The target is the bacterial flagellar protein FlbD.

Target sequence: MIRLTRLNGTEFYLNPELIQSVERTPDTVVTLINDKKLVVRESPEVIRERYIEYRRQISQPLFTNQDR

Starting nanobody, numbered sequentially along the chain: QVQLVESGGGLVQAGGSLRLSCAASGSISVIYSKGWYRQAPGKERELVAAIYFSGSTKYADSVKGRFTISRDNAKNTVYLQMNSLKPEDTAVYYCNFRAVESDDDDDRFVDYWGKGTPVTVSS

Predicted starting complex, target first:
Amino acid sequence: MIRLTRLNGTEFYLNPELIQSVERTPDTVVTLINDKKLVVRESPEVIRERYIEYRRQISQPLFTNQDR
Amino acid sequence: QVQLVESGGGLVQAGGSLRLSCAASGSISVIYSKGWYRQAPGKERELVAAIYFSGSTKYADSVKGRFTISRDNAKNTVYLQMNSLKPEDTAVYYCNFRAVESDDDDDRFVDYWGKGTPVTVSS
Repeated sequence: MIRLTRLNGTEFYLNPELIQSVERTPDTVVTLINDKKLVVRESPEVIRERYIEYRRQISQPLFTNQDR
Repeated sequence: QVQLVESGGGLVQAGGSLRLSCAASGSISVIYSKGWYRQAPGKERELVAAIYFSGSTKYADSVKGRFTISRDNAKNTVYLQMNSLKPEDTAVYYCNFRAVESDDDDDRFVDYWGKGTPVTVSS
């Protein structure tokens, strides 16, 4: 899960594996794999950084398993 | 519902200045952008200037350096300061507010338009 902020300031957690694309327009629009869209305050770069950190936290070299 | 009310248009000599204002009546949940468009007779409506939620701005090339967009979010108002006006700036100027409306975590844009305020720049 990564934390994001709607334009109105409300926070929510998103499974980043559901992200299809992230566009700057100039504000950020996240398109999900079901084609729903979310307009968020975070930059595309911040979303990328949070996704990388999410992947790091769920992955361990010695215990990498198929069900993570 | 939501109505946009423009003011500040009129007749002005070339080289002069005008300040347009547009205020929203009613409640809009979240504003993605506010902007000004213009349409001269026989031409398509074109973007003049926009200001986005983040504060980023965009201008048509023909007005850069002469026009300045600004906003007052507390009043749901957008302004266009038009300096060094030219006869080719003659048009009807329309205010636009683009809102974000959410339904079941699906965001969509909704556009609101003013009725337009005529601007005439004479030689």

All structures here are computed, and each mutation's effect is inferred from those predictions rather than measured.

The first candidate changes aspartate 107 to isoleucine in the nanobody's CDR3, which is expected to reduce affinity. Asp107 lies along a target strand, hydrogen bonding to the backbone of Lys37 and Val39 and resting against Leu38 and Val39. Isoleucine cannot offer side-chain hydrogen bonds, which may be the problem, but the mutant complex is too uncertain to interpret.

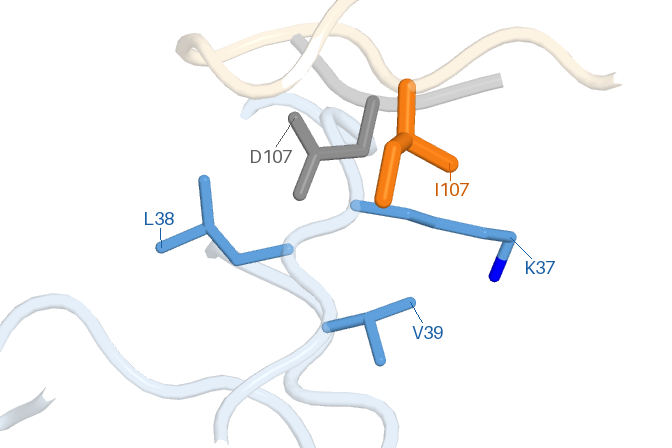
Aspartate 107 to isoleucine beside Lys37, Leu38 and Val39, with the old side chain gray, the new one orange and target residues blue. Dashes in these pictures mark polar contacts in a single prediction; the text goes by what most predictions agree on, which may be fewer bonds.

With aspartate 107 to tyrosine, the modelled interaction gets weaker. No reliable binding geometry emerges, though a large ring plausibly fits poorly where the two backbones run close together.

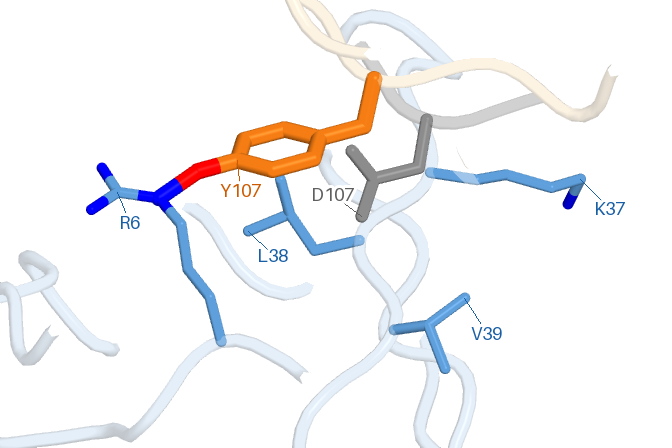
Aspartate 107 to tyrosine, with target residues Arg6, Lys37, Leu38 and Val39.

In CDR2, phenylalanine 53 to methionine gives a poorer predicted binder. The phenylalanine sits against the target's Leu7 and Arg41, and its backbone hydrogen bonds to Asp27. Methionine's placement is uncertain, but a flexible chain may be a poor substitute for a flat ring against leucine and arginine.

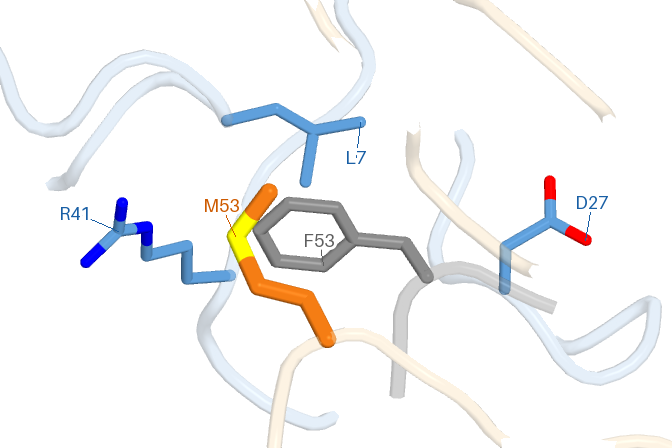
Phenylalanine 53 to methionine, with target residues Leu7, Asp27 and Arg41.

Mutating aspartate 106 to arginine in CDR3 lowers the predicted affinity. Asp106 touches the target's Lys36 and hydrogen bonds to the backbone of Lys37. Putting a positive charge beside these lysines is probably unfavorable, although there is no trustworthy structure to confirm it.

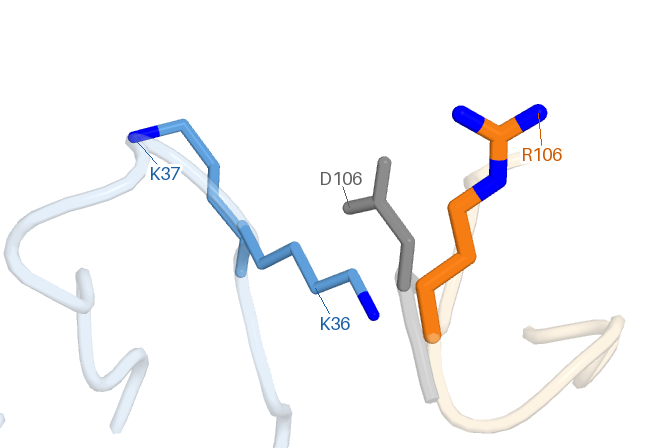
Aspartate 106 to arginine, with target residues Lys36 and Lys37.

Serine 56 to glutamate, in CDR2, leaves the modelled interaction about the same. Serine only grazes the target's Pro26, and the longer glutamate makes fuller contact. Meanwhile, the nanobody's Asp104 loses its salt bridge to target Lys36, so the two changes may offset each other. The starting design remains the current lead.

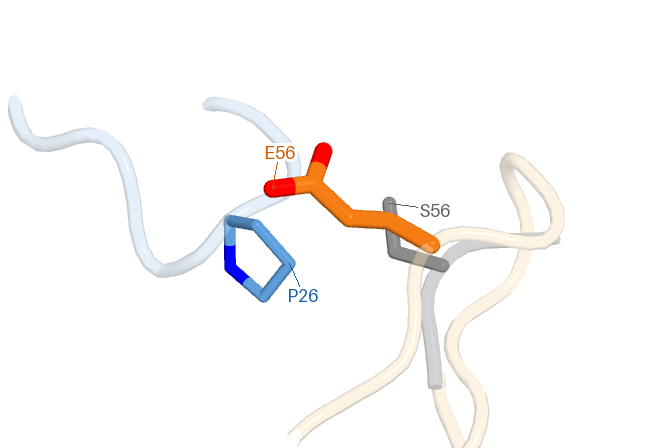
Serine 56 to glutamate, with target residue Pro26.

Tyrosine 52 to proline, also in CDR2, is expected to reduce affinity. Tyr52 rests on the target's Pro26, a commonly favorable pairing of rings. Proline removes the aromatic surface and constrains the backbone. Either could matter, and the prediction is too uncertain to separate them.

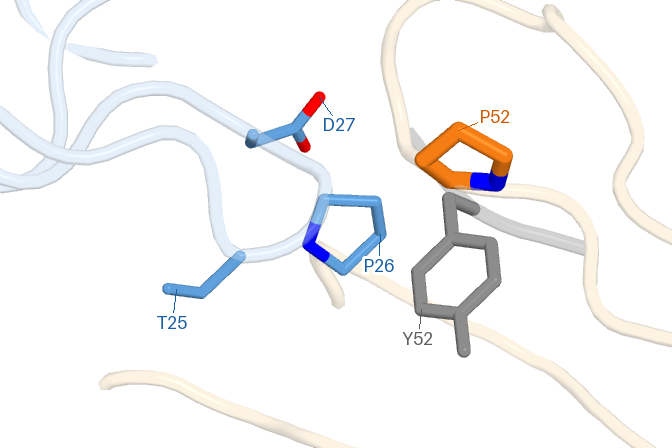
Tyrosine 52 to proline, with target residues Thr25, Pro26 and Asp27.

Changing tyrosine 32 to alanine in CDR1 makes the modelled interaction much stronger. The tyrosine hydrogen bonds to both the side chain and backbone of target Thr25 and contacts Asp27 and Val39, whereas alanine just brushes Leu7 and Asp27. The nanobody's Phe53 and Ser54 also lose their hydrogen bonds to Asp27, but its Phe109 now reaches Asp27 and Val29.

My reading is that the bulky tyrosine gets in the way of a better overall fit, despite its own contacts. This candidate becomes the current lead, and Ala32 is carried forward.

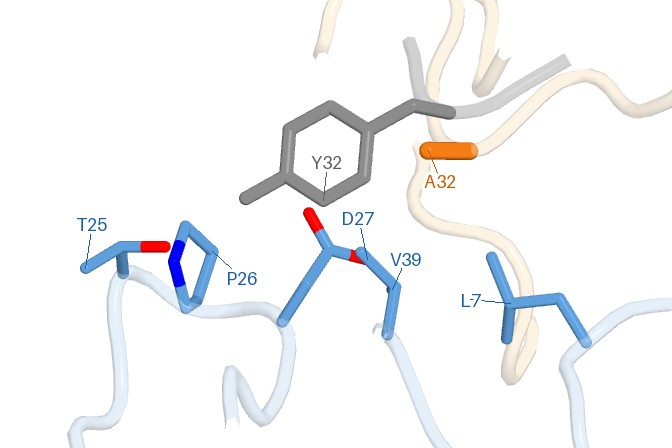
Tyrosine 32 to alanine, with target residues Leu7, Thr25, Pro26, Asp27 and Val39.

On that background, aspartate 106 to tyrosine yields a poorer predicted binder. The tyrosine keeps contact with target Lys36, reaches Leu32 and hydrogen bonds to Asn34, but gives up the bond to Lys37's backbone. Nearby in CDR3, Asp104 loses its salt bridge and backbone hydrogen bond to Lys36, and Asp105 trades its salt bridge with target Arg6 for a backbone hydrogen bond. Asp107 gains contact with Arg6. The added contacts apparently do not make up for the lost charge pairing.

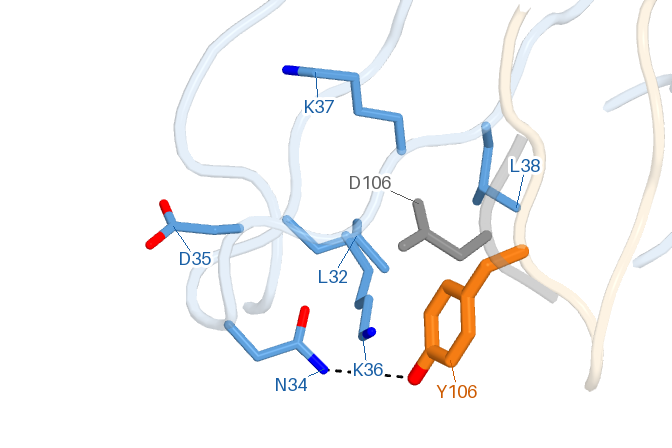
Aspartate 106 to tyrosine, with target residues Leu32, Asn34 and Asp35 through Leu38.

Predicted affinity drops with aspartate 104 to tyrosine. This CDR3 aspartate has a salt bridge and a backbone hydrogen bond to target Lys36, while the tyrosine makes only a backbone hydrogen bond to Arg6. The nanobody's Asp105 switches its salt bridge from Arg6 to Lys36. The likely cost is having less negative charge to cover this basic patch.

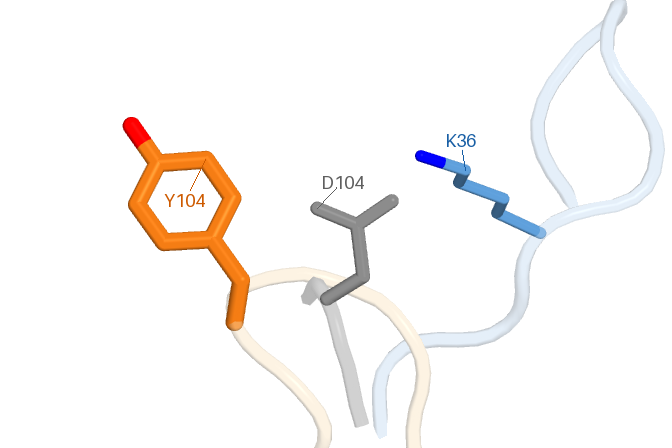
Aspartate 104 to tyrosine, with target residue Lys36.

Aspartate 107 to tryptophan is expected to reduce affinity sharply. In the current lead, Asp107 forms a salt bridge with target Arg6 as well as hydrogen bonding along the strand from Lys37 to Val39. Tryptophan removes the charge and adds a great deal of bulk, and the nanobody can no longer be placed reliably.

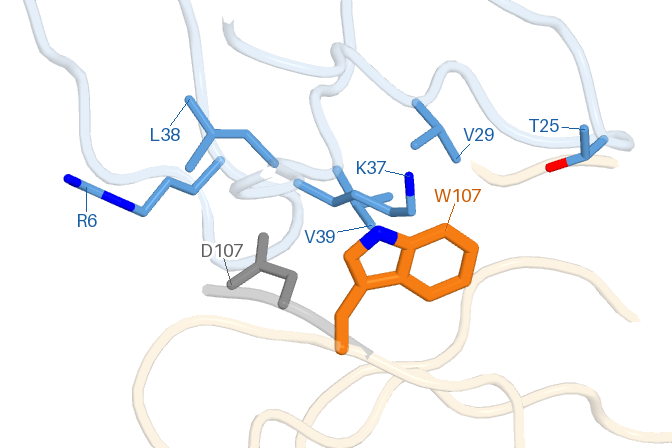
Aspartate 107 to tryptophan, with target residues Arg6, Thr25, Val29 and Lys37 through Val39.

The candidate with aspartate 107 to valine is a much poorer predicted binder, again without a dependable structure. Valine is close to aspartate in size, so bulk alone is unlikely to explain this position. It can neither pair with the target's Arg6 nor hydrogen bond through its side chain.

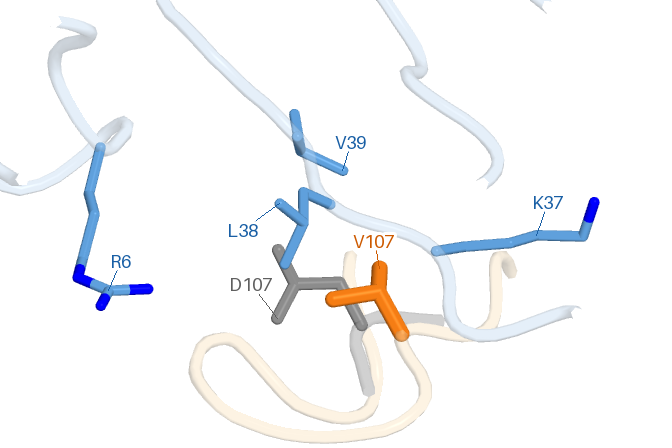
Aspartate 107 to valine, with target residues Arg6, Lys37, Leu38 and Val39.

Aspartate 106 to asparagine makes no appreciable difference to predicted affinity. Asparagine keeps both the contact with target Lys36 and the hydrogen bond to Lys37's backbone. A negative charge thus seems dispensable here if shape and hydrogen bonding are preserved. The current lead keeps its aspartate.

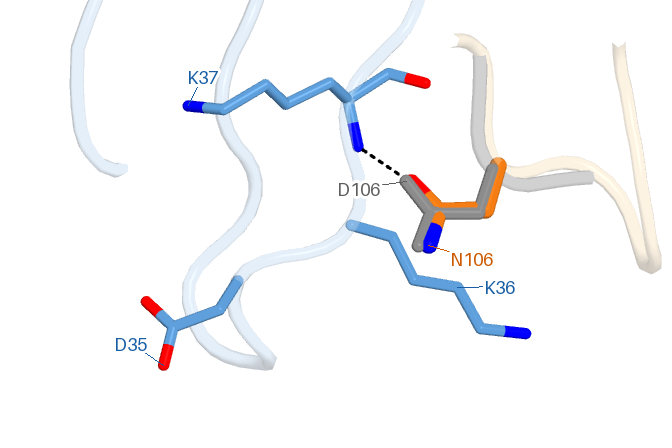
Aspartate 106 to asparagine, with target residues Asp35, Lys36 and Lys37.

With aspartate 107 to glutamine, the modelled interaction gets far weaker. Glutamine can hydrogen bond, but it is longer and cannot form the salt bridge to target Arg6. The complex is too uncertain to inspect, but polarity alone does not appear to be enough at this position.

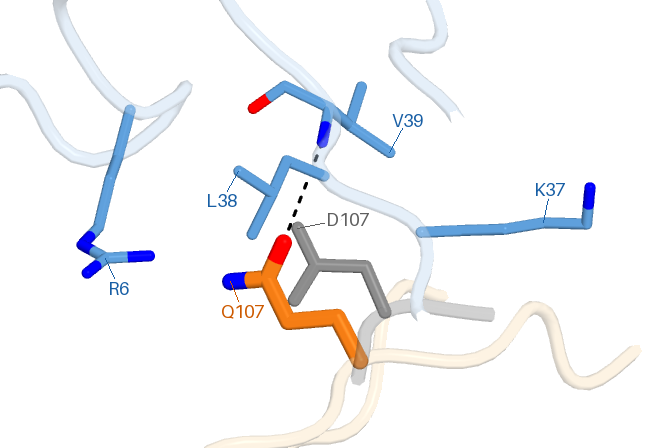
Aspartate 107 to glutamine, with target residues Arg6, Lys37, Leu38 and Val39.

Further along CDR3, phenylalanine 109 to leucine is expected to reduce affinity. The phenylalanine ring lies against the target's Asp27, Val29 and Val39, while leucine makes only glancing contact with Thr25, Val29 and Val39. Leucine is hydrophobic too, but seems to lack the reach and flat face to cover this surface.

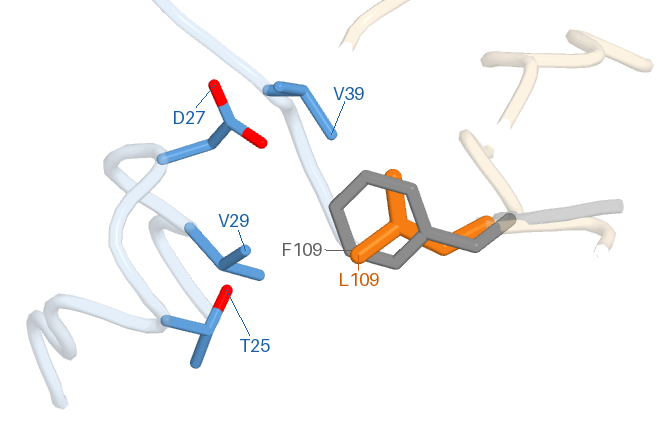
Phenylalanine 109 to leucine, with target residues Thr25, Asp27, Val29 and Val39.

Aspartate 107 to glutamate produces a poorer predicted binder. Glutamate retains the salt bridge to target Arg6, the hydrogen bonds to the backbone of Lys37 and Val39, and the contact with Leu38. It loses the close packing against Lys37 and Val39. The penalty is smaller than with glutamine, which suggests that the charge preserves the arrangement and aspartate's shorter length makes it snug.

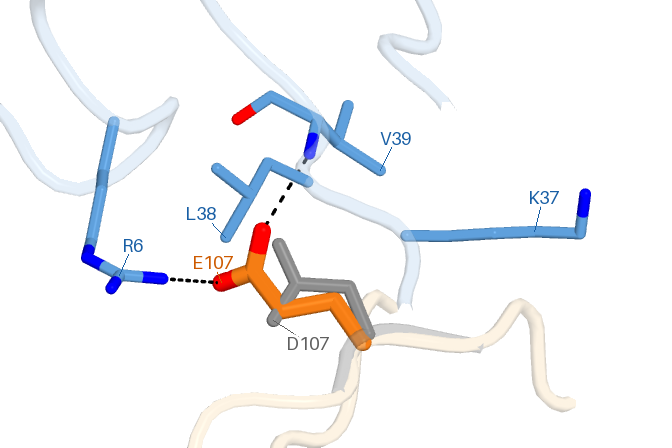
Aspartate 107 to glutamate, with target residues Arg6, Lys37, Leu38 and Val39.

Predicted affinity falls steeply for valine 100 to tyrosine. This CDR3 valine makes a compact hydrophobic contact with the target's Val39. Tyrosine may simply be too large for the space, though no reliable structure is available to show a clash.

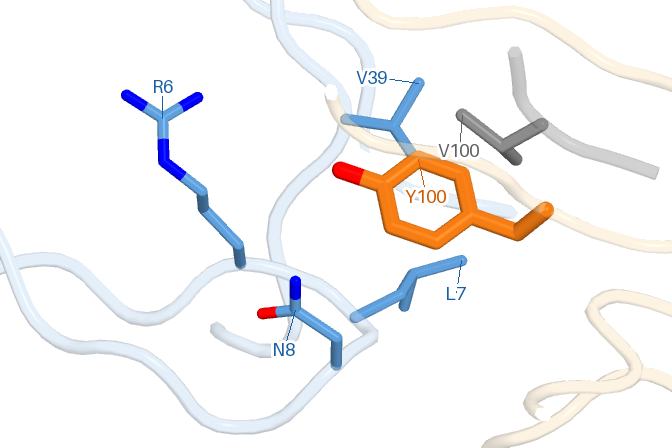
Valine 100 to tyrosine, with target residues Arg6, Leu7, Asn8 and Val39.

Phenylalanine 109 to arginine weakens the modelled interaction. Arginine hydrogen bonds to target Thr25, but loses the ring's contacts with Asp27, Val29 and Val39 and forms no salt bridge with Asp27. The polar contact is apparently poor compensation for uncovering the valines.

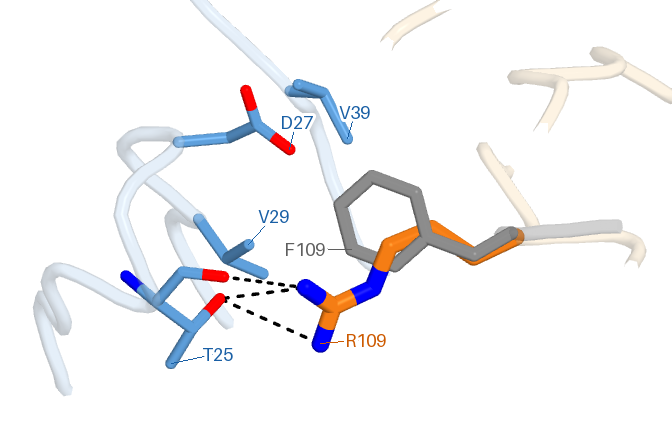
Phenylalanine 109 to arginine, with target residues Thr25, Asp27, Val29 and Val39.

Aspartate 106 to glutamate is expected to enhance affinity. The residue stays against target Lys36, and a backbone hydrogen bond to Arg6 replaces the bond to Lys37. The rest of the acidic loop rearranges: Asp103 gains a backbone hydrogen bond to Arg6, Asp105 moves its salt bridge from Arg6 to Lys36, and Asp104 lets go of Lys36.

The loop may sit better this way with its charge intact. The contacts do not fully explain the gain, since similar shifts accompany the tyrosine at 104. Glu106 joins Ala32 in the current lead.

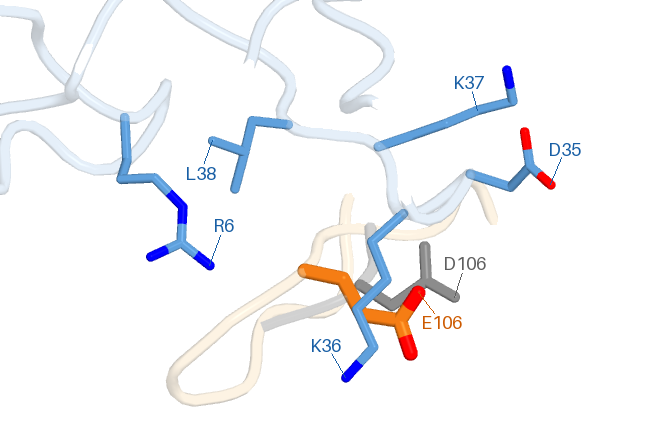
Aspartate 106 to glutamate, with target residues Arg6 and Asp35 through Leu38.

Phenylalanine 109 to tyrosine gives a better predicted binder. The ring stays against target Val39, and the residue now hydrogen bonds to Asp27, presumably through its hydroxyl. Contact with Val29 is lost, as is the contact between the nanobody's Val100 and Val39. Unlike leucine or arginine, tyrosine keeps the aromatic face while adding a polar partner for Asp27, which probably accounts for the gain. This mutation is kept.

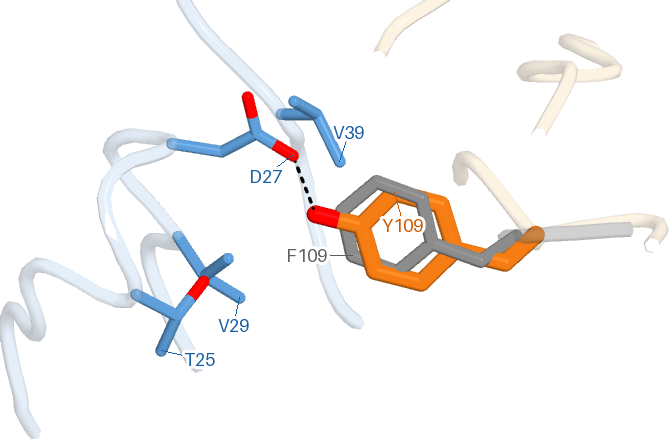
Phenylalanine 109 to tyrosine, with target residues Thr25, Asp27, Val29 and Val39.

The best design overall combines tyrosine 32 to alanine, aspartate 106 to glutamate and phenylalanine 109 to tyrosine. It is a far better predicted binder than the starting nanobody, and its interface is modelled with confidence.

Final sequence: QVQLVESGGGLVQAGGSLRLSCAASGSISVIASKGWYRQAPGKERELVAAIYFSGSTKYADSVKGRFTISRDNAKNTVYLQMNSLKPEDTAVYYCNFRAVESDDDEDRYVDYWGKGTPVTVSS

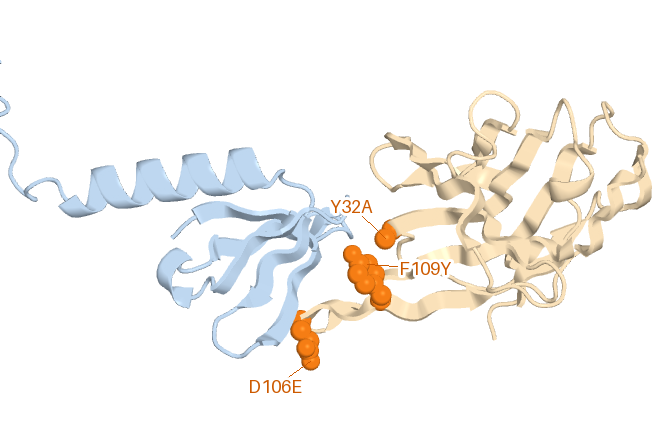
The whole final complex, with the target pale blue, the nanobody pale orange and the side chains that differ from the start as orange spheres.

Against FlbD, the predictions favor an acidic CDR3 laid along the strand from Lys36 to Val39 and reaching Arg6. Nanobody position 107 is the clearest anchor and needs aspartate, which pairs with Arg6 and fits tightly against the strand. Even glutamate is expected to reduce affinity there. Position 106 does best with glutamate and tolerates asparagine, while Asp105 pairs with the target's Lys36. Avoid tyrosine at 104 or 106, and arginine at 106.

Around that anchor, the predictions favor aromatic rings in particular places: Tyr109 against the target's Val39 and Asp27, Tyr52 against Pro26, and Phe53 against Leu7 and Arg41. Leucine or arginine at 109, proline at 52 and methionine at 53 all give poorer predicted binders. The nanobody's Val30, never varied here, contacts the target's Leu7 and Asn8, and Val100 also ends up against Leu7. Keep positions 100 and 32 small: tyrosine at either is strongly disfavored, even though at 32 it makes hydrogen bonds that look worth keeping.